# Nanobody replacements against ribonuclease P protein component 4

The target is an archaeal ribonuclease P protein component 4, a subunit of the enzyme that trims precursor transfer RNAs. The site is a largely helical surface on which leucines and other hydrophobic side chains lie among charged ones, especially arginines.

Target sequence: MGKRQKKGDKLVVQERISRLFSLSRRVFKESPELSNRYVKLARDLGMRFRVKIPTKYKKEYCKKCHTYLKPGVSSKIRLSQNRQSKVMVSCLACGNIMRYPYSREKEKA

Starting nanobody: QVQLQESGGGLVQAGGSLRLSCAASGSISSTDPMGWYRQAPGKQREFVAISLDYGTDYAGSVKGRFTISRDNAKNTVYLQMNSLEPEDTAVYYCNVYARNQLYWGQGTQVTVSA

Structure prediction before any mutation:
């Protein structure tokens, strides 16, 4: 595990990660490359300081190539209609398919 | 609105150094990311470096040779380029993301001779 860290240090890192995902989302229209860079920086911060990226952001980028995922542009979202419904997210940049369990809480944006 | 003016480009021999400057005019915040991209003839524009209020990042090809820095009092970002190689020859563009919009400078030419 690494270093002992103050709780306040991890909260600062969490805030920075949140800001980077906000920047990524806002800039994506004008520069997908810069958007992807912000995702990379957020992931780097989490790894460096041993801070987990909040679950709400983990679905905003491709787990394989780290492209920011915007439905209809860099990703395609489908619902599996099997007895155990799943959300299927396809990255259009690298072809990776990510599958998430469907729940009513996840219907909330 | 924001306008960006790059300066400091020129001709330099391989192994030499240059320092690029990019001054922003208009309303920007110290938390608005600023960065550098470059474009060689016949190639796509590529990322070089970015400065944020809490860190920096670099393209792998320039890491260890280039250093980005920022003077928020002057709204200016710098790119110190050391150990230049002919492959670094390109037009270098500054950018800032501010007010939900990406702004680009006009570019400054850097030419590295063997």
């Amino acid at each position: 595990m690494g270093k002992r860290q103050k709780k306040g240090d991890k909260l600062v890192v969490q805030e920075r990660i949140s800001r980077l995902f906000s920047l990524s989302r806002r800039v994506f229209k004008e520069s997908p490359e810069l958007s992807n860079r912000y995702v990379k920086l957020a992931r780097d911060l989490g790894m460096r300081f041993r801070v987990k990226i909040p679950t709400k952001y983990k679905k905003e980028y491709c787990k394989k190539c780290h492209t920011y995922l915007k439905p209809g542009v860099s990703s395609k979202i489908r619902l599996s209609q099997n007895r155990q419904s799943k959300v299927m997210v396809s990255c259009l940049a690298c072809g990776n398919i990510m599958r998430y369990p469907y729940s009513r809480e996840k219907e909330k944006a | 609105q924001v306008q960006l003016q790059e300066s400091g480009g020129g001709l330099v021999q391989a192994g030499g150094s240059l320092r690029l400057s990019c001054a922003a005019s208009g309303s920007i915040s110290s938390t608005d990311p600023m960065g550098w991209y470059r474009q060689a003839p016949g190639k796509q524009r590529e990322f070089v470096a970015i400065s944020l209020d809490y860190g920096t990042d670099y393209a792998g090809s320039v890491k260890g040779r280039f250093t980005i820095s920022r003077d928020n009092a002057k709204n200016t970002v710098y790119l110190q380029m050391n150990s230049l190689e002919p492959e670094d020859t390109a037009v270098y563009y500054c950018n800032v993301y501010a007010r939900n919009q990406l702004y680009w400078g006009q570019g400054t030419q850097v030419t590295v001779s063997a």

Every structure and change in binding described here is a computed prediction, not a measurement. Numbering runs sequentially along each chain, without an antibody numbering scheme. Each candidate makes replacements in the nanobody and is compared with the running best, initially the starting design.

## Pro33 to Asn, Tyr54 to Phe and Asp57 to Asn

Together, these replacements appear binding-neutral in the prediction and are not kept. Asn33 trades packing on the target's Leu23 and Tyr38 for a hydrogen bond to Tyr38. Phe54 retains the tyrosine's contacts and adds the target's Arg19. Asn57 gives up salt bridges to the target's Arg37 and Lys40 but hydrogen-bonds to Arg37. Gains and losses may cancel.

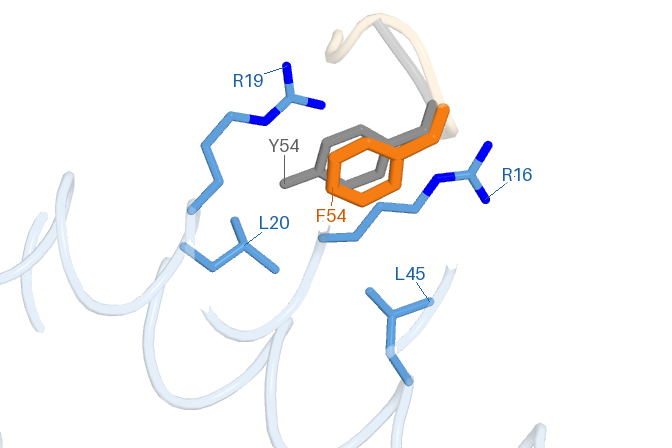
Tyr54 to Phe beside Arg16, Arg19, Leu20 and Leu45, with the old side chain gray, the new one orange and target residues blue. The close-ups each come from a single predicted structure, whose polar contacts are dashed; the text counts only contacts that most of the models share.

## Leu102 to Val

In this variant, the predicted interaction is greatly weakened, and no reliable pose emerges. Leu102, in CDR3, packs against the target's Glu30 and Leu34 and hydrogen-bonds to Glu30 through its backbone. Valine is also hydrophobic, but is shorter and branches nearer the backbone, so reach or shape probably matters.

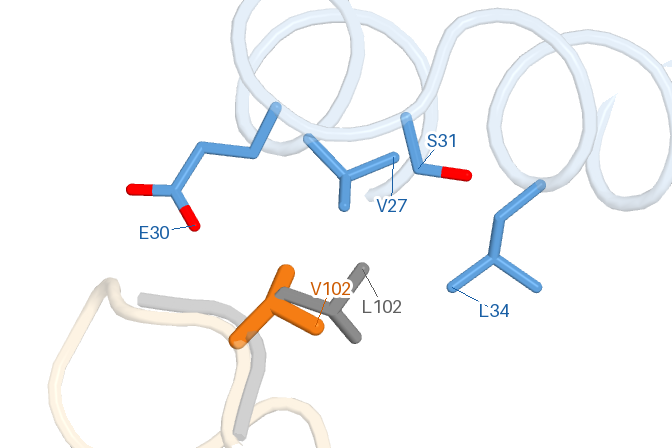
Leu102 to Val near the target's Glu30 and Leu34.

## Thr31 to Ser, Tyr54 to Arg and Tyr58 to Trp

When these replacements enter the running best, predicted binding holds steady, and they are not adopted. The nanobody docks differently: its Ser31 hydrogen-bonds to the target's Arg37 instead of Arg19, which the backbone of Trp58 now engages. Arg54 leaves the tyrosine's hydrophobic patch and only grazes the target. A similar outcome can thus conceal a different interface.

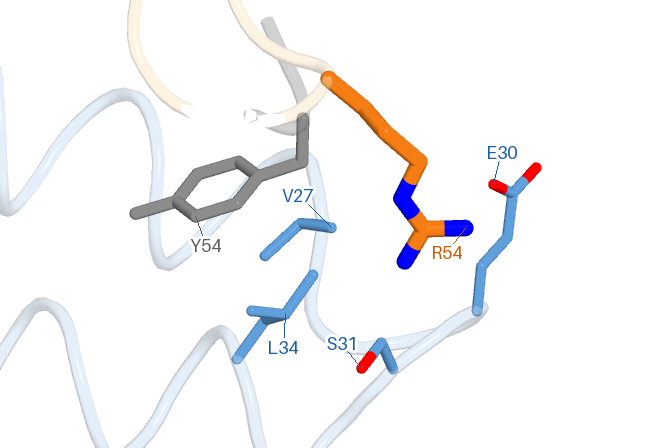
Tyr54 to Arg near the target's Glu30, Ser31 and Leu34.

## Leu52 to Phe, Tyr97 to Lys and Leu102 to Arg

Following these replacements, the modelled complex shows severely impaired binding and has no dependable pose. Leu52 originally rests on the target's Leu41, Tyr97 on its Leu23, Arg26 and Val27, and Leu102 on its Glu30 and Leu34. Putting charges into two packing positions is a plausible cause, though no replacement is isolated.

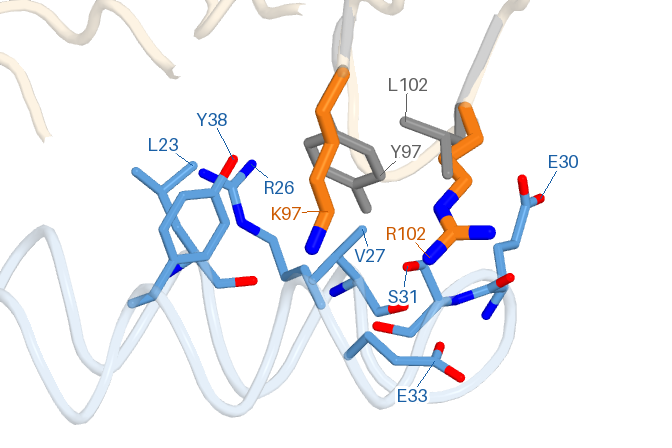
Leu102 to Arg and Tyr97 to Lys near the target's Leu23, Arg26, Val27 and Glu30.

## Gly55 to Leu, Tyr97 to Phe and Gln101 to Arg

This candidate shows improved predicted binding and becomes the running best. Leu55, in CDR2, covers the target's Leu41 and Leu45, where glycine makes no lasting contact. Phe97 preserves the tyrosine's packing, while Arg101, like glutamine, only brushes the target's Glu30. The nanobody's Asp53 also gains packing on the target's Arg16. Added hydrophobic burial may help, but credit belongs to the set.

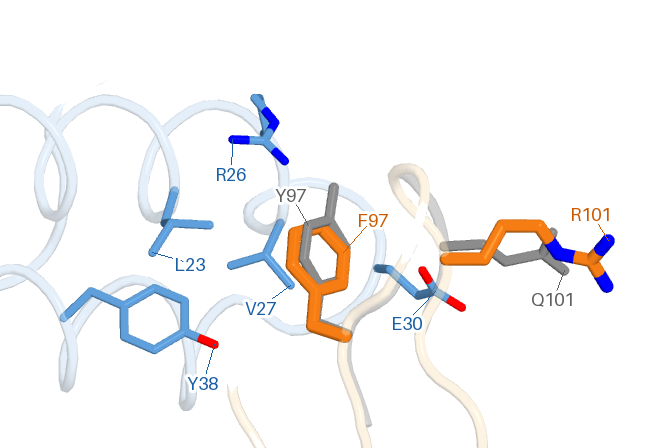
Tyr97 to Phe and Gln101 to Arg near the target's Leu23, Arg26, Val27 and Glu30.

## Tyr54 to Glu, Phe97 to Val and Leu102 to Tyr

These replacements may render the binder far less potent, according to a prediction that finds no convincing pose. Tyr54 by now only skims the target's Arg16, whereas Phe97 and Leu102 both pack against the target. Shrinking one and enlarging the other could spoil the fit of CDR3, although the effects cannot be separated.

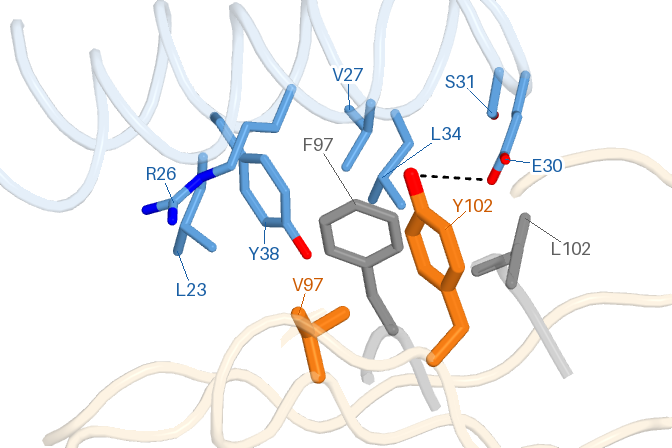
Leu102 to Tyr and Phe97 to Val near the target's Leu23, Val27, Glu30 and Leu34.

## Tyr54 to Thr

Taken on its own, this replacement appears neutral for predicted binding, so tyrosine stays. Threonine turns a marginal contact with the target's Arg16 into a hydrogen bond, but neighboring Asp53 loses its salt bridge and packing with that arginine. One interaction seems to substitute for another.

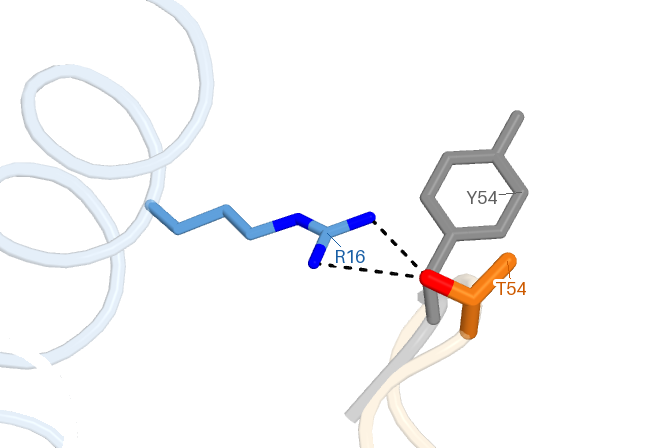
Tyr54 to Thr beside the target's Arg16.

## Phe97 to Lys

In the Lys97 variant, the computed interaction is drastically weakened, with no trustworthy pose. The phenylalanine ring lies against the target's Leu23, Val27 and Arg26. Lysine offers no flat surface and would bring positive charge near the arginine, both likely drawbacks.

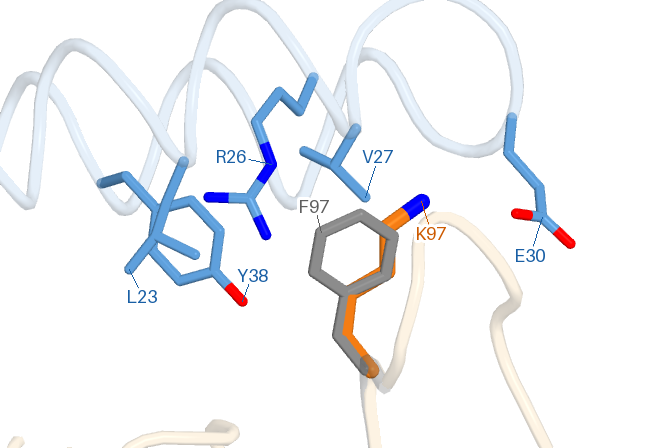
Phe97 to Lys near the target's Leu23, Arg26 and Val27.

## Phe97 to Tyr

When tyrosine returns to the running best, predicted binding declines. The ring keeps the target's Leu23 but loses Arg26 and Val27, and the backbone bond from Leu102 to the target's Glu30 disappears. Tyrosine reaches all three in the starting design, so its hydroxyl may be awkward only in this altered context.

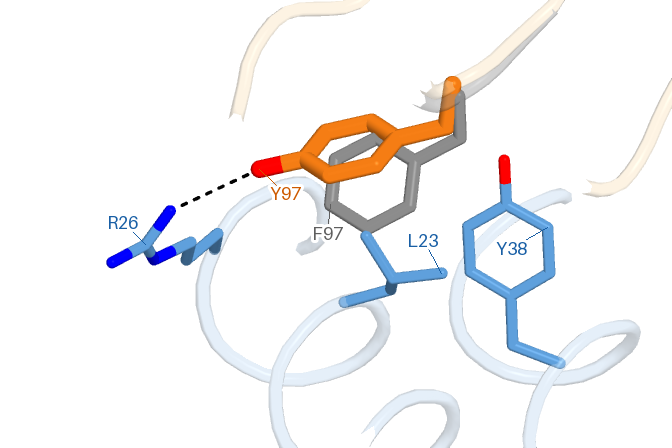
Phe97 to Tyr near the target's Leu23, Arg26 and Tyr38.

## Leu52 to Gly, Asp53 to Asn and Leu102 to Gly

Following these replacements, the complex shows sharply impaired predicted binding and cannot be placed with confidence. The glycines remove side chains that pack on the target's Leu20 and Leu23 (position 52) and Glu30 and Leu34 (position 102). Asn53 lacks the charge for salt bridges to the target's Arg16 and Arg19. Any of these losses could contribute.

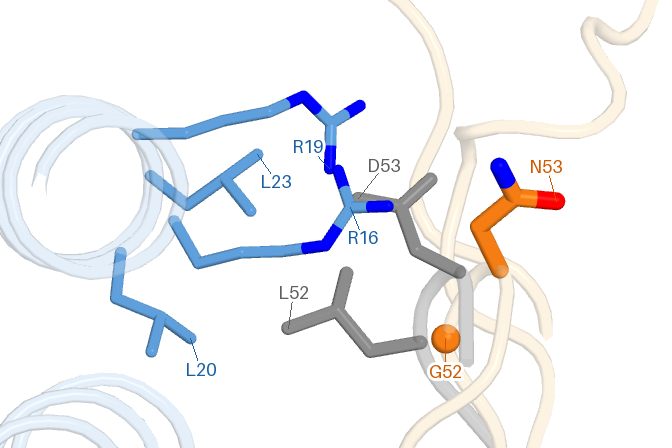
Asp53 to Asn and Leu52 to Gly near the target's Arg16, Arg19, Leu20 and Leu23.

## Arg101 to Glu

The Glu101 variant shows reduced binding in the model. Arginine makes only glancing contact with the target's Glu30, and glutamate has no persistent partner. Next door, Leu102 gains the target's Val27 but loses its backbone bond to Glu30. Repulsion between the glutamates may shift the loop.

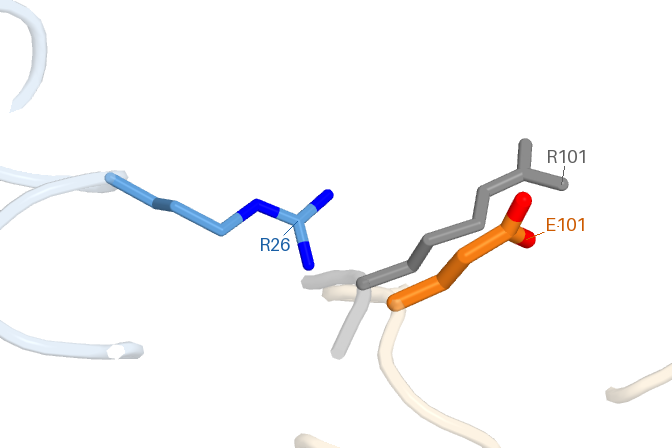
Arg101 to Glu, shown with the target's Arg26.

## Thr31 to Leu

This replacement is predicted to make the binder more potent and is carried forward. Thr31, in CDR1, offers a backbone hydrogen bond to the target's Arg19, whereas leucine packs against both Arg16 and Arg19. Arginine's long hydrocarbon stem can support a hydrophobic partner, which apparently outweighs Asp53 losing its packing on Arg16.

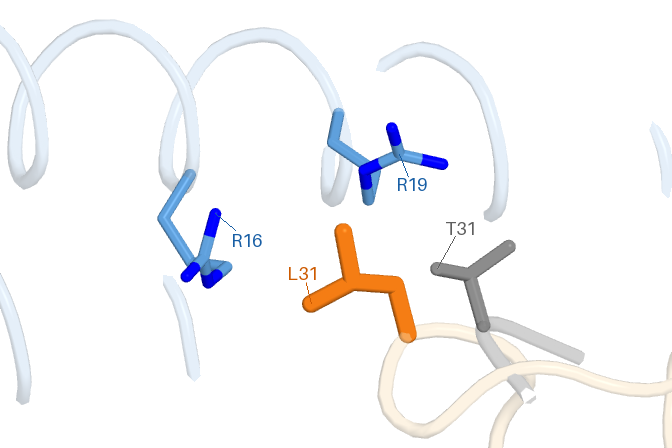
Thr31 to Leu beside the target's Arg16 and Arg19.

## Phe97 to Val

Taken on its own, this replacement appears to disfavor modelled binding strongly, leaving no credible pose. Valine is probably too small to span the target's Leu23, Arg26 and Val27 as the ring does. It may therefore have been enough to undermine the earlier combination containing it.

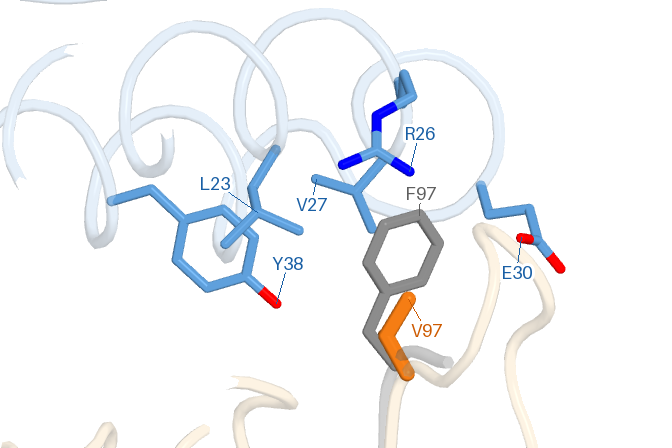
Phe97 to Val near the target's Leu23, Arg26 and Val27.

## Leu52 to Phe

In the Phe52 variant, the predicted interaction is strengthened, giving a new running best. Leucine at this stage packs only on the target's Leu20, while the larger ring reaches Arg16, Arg19, Leu20 and Leu23. The nanobody's Leu31 and Asp32 also gain a backbone hydrogen bond and a salt bridge, respectively, to Arg19. The earlier setback involving Phe52 therefore probably comes from the accompanying replacements.

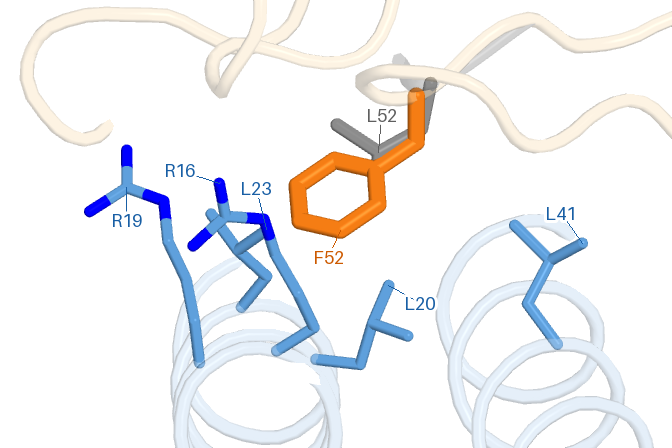
Leu52 to Phe among the target's Arg16, Arg19, Leu20 and Leu23.

## Phe97 to Ile

When isoleucine is introduced, computed binding declines steeply. It retains the target's Leu23, Val27 and Tyr38 but misses Arg26. Elsewhere, the nanobody's Leu31 and Phe52 lose some packing, and its framework Tyr37 loses a hydrogen bond to the target's Glu33. Hydrophobicity alone seems insufficient, and the ring may help seat the whole interface.

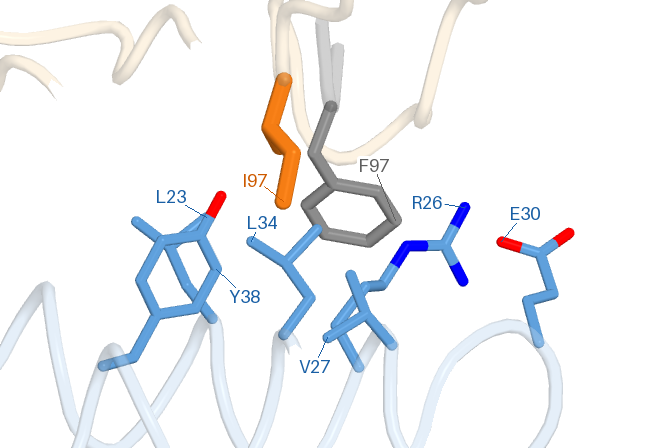
Phe97 to Ile near the target's Leu23, Arg26, Val27 and Tyr38.

## Ile50 to Leu, Phe52 to Leu and Asn95 to Ser

Following these replacements, the complex shows impaired predicted binding. Leu50 keeps the target's Tyr38 but loses Leu41, Leu52 retreats to the target's Leu20 alone, and Ser95 loses a faint contact with the target's Leu34. The nanobody's Tyr37 also disengages from Glu33 and Leu34. Removing the ring at 52 is a likely contributor, given its benefit when introduced alone.

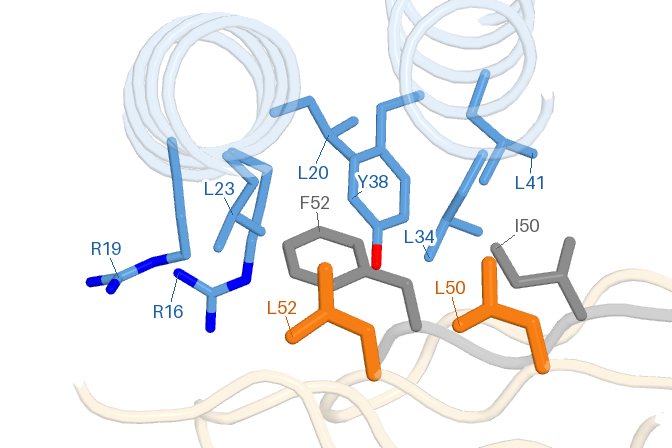
Phe52 to Leu and Ile50 to Leu near the target's Leu20, Leu23, Tyr38 and Leu41.

## Asp32 to Glu

The Glu32 variant shows essentially unchanged predicted binding and is not retained. Despite its identical charge, the longer side chain loses aspartate's salt bridge to the target's Arg19, and Leu31 loses its backbone bond there. The contacts do not explain why this costs so little.

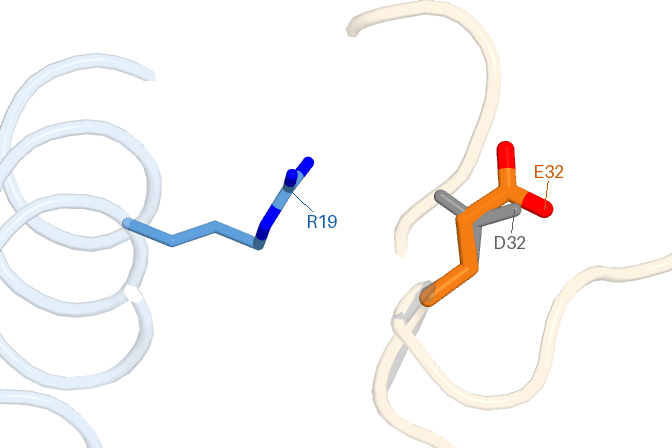
Asp32 to Glu beside the target's Arg19.

## What this target wants from a binder

The best design carries Thr31 to Leu, Leu52 to Phe, Gly55 to Leu, Tyr97 to Phe and Gln101 to Arg. It is predicted to bind far better than the start, with moderate confidence in its interface.

Final nanobody: QVQLQESGGGLVQAGGSLRLSCAASGSISSLDPMGWYRQAPGKQREFVAISFDYLTDYAGSVKGRFTISRDNAKNTVYLQMNSLEPEDTAVYYCNVFARNRLYWGQGTQVTVSA

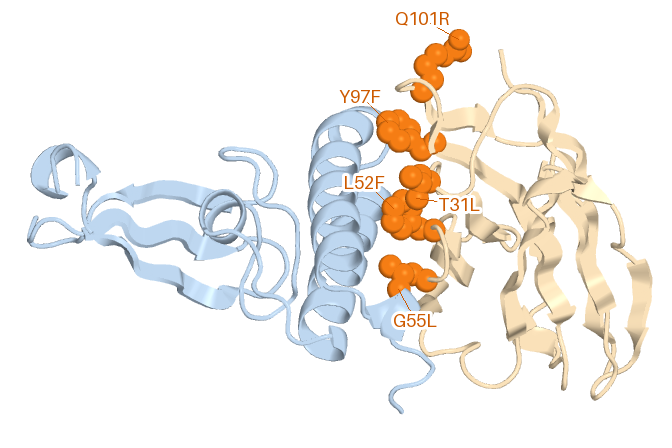
The final complex, with the target pale blue, the binder pale orange and side chains that differ from the start as orange spheres.

The predictions favor broad hydrophobic packing across the target's helices. In CDR3, that means phenylalanine at 97, over the target's Leu23, Arg26, Val27 and Tyr38, and leucine at 102, against its Glu30 and Leu34. Around the target's Arg16 and Arg19, they favor leucine at 31 and phenylalanine at 52, with the nanobody's Asp32 and Asp53 supplying salt bridges. Leu55 covers the target's Leu41 and Leu45, although its benefit is never isolated.

The nanobody's positions 32 and 54 appear more tolerant. The changes to avoid, on these predictions, are lysine or branched aliphatic side chains at 97, a smaller side chain at 102, and negative charge at 101 near the target's Glu30.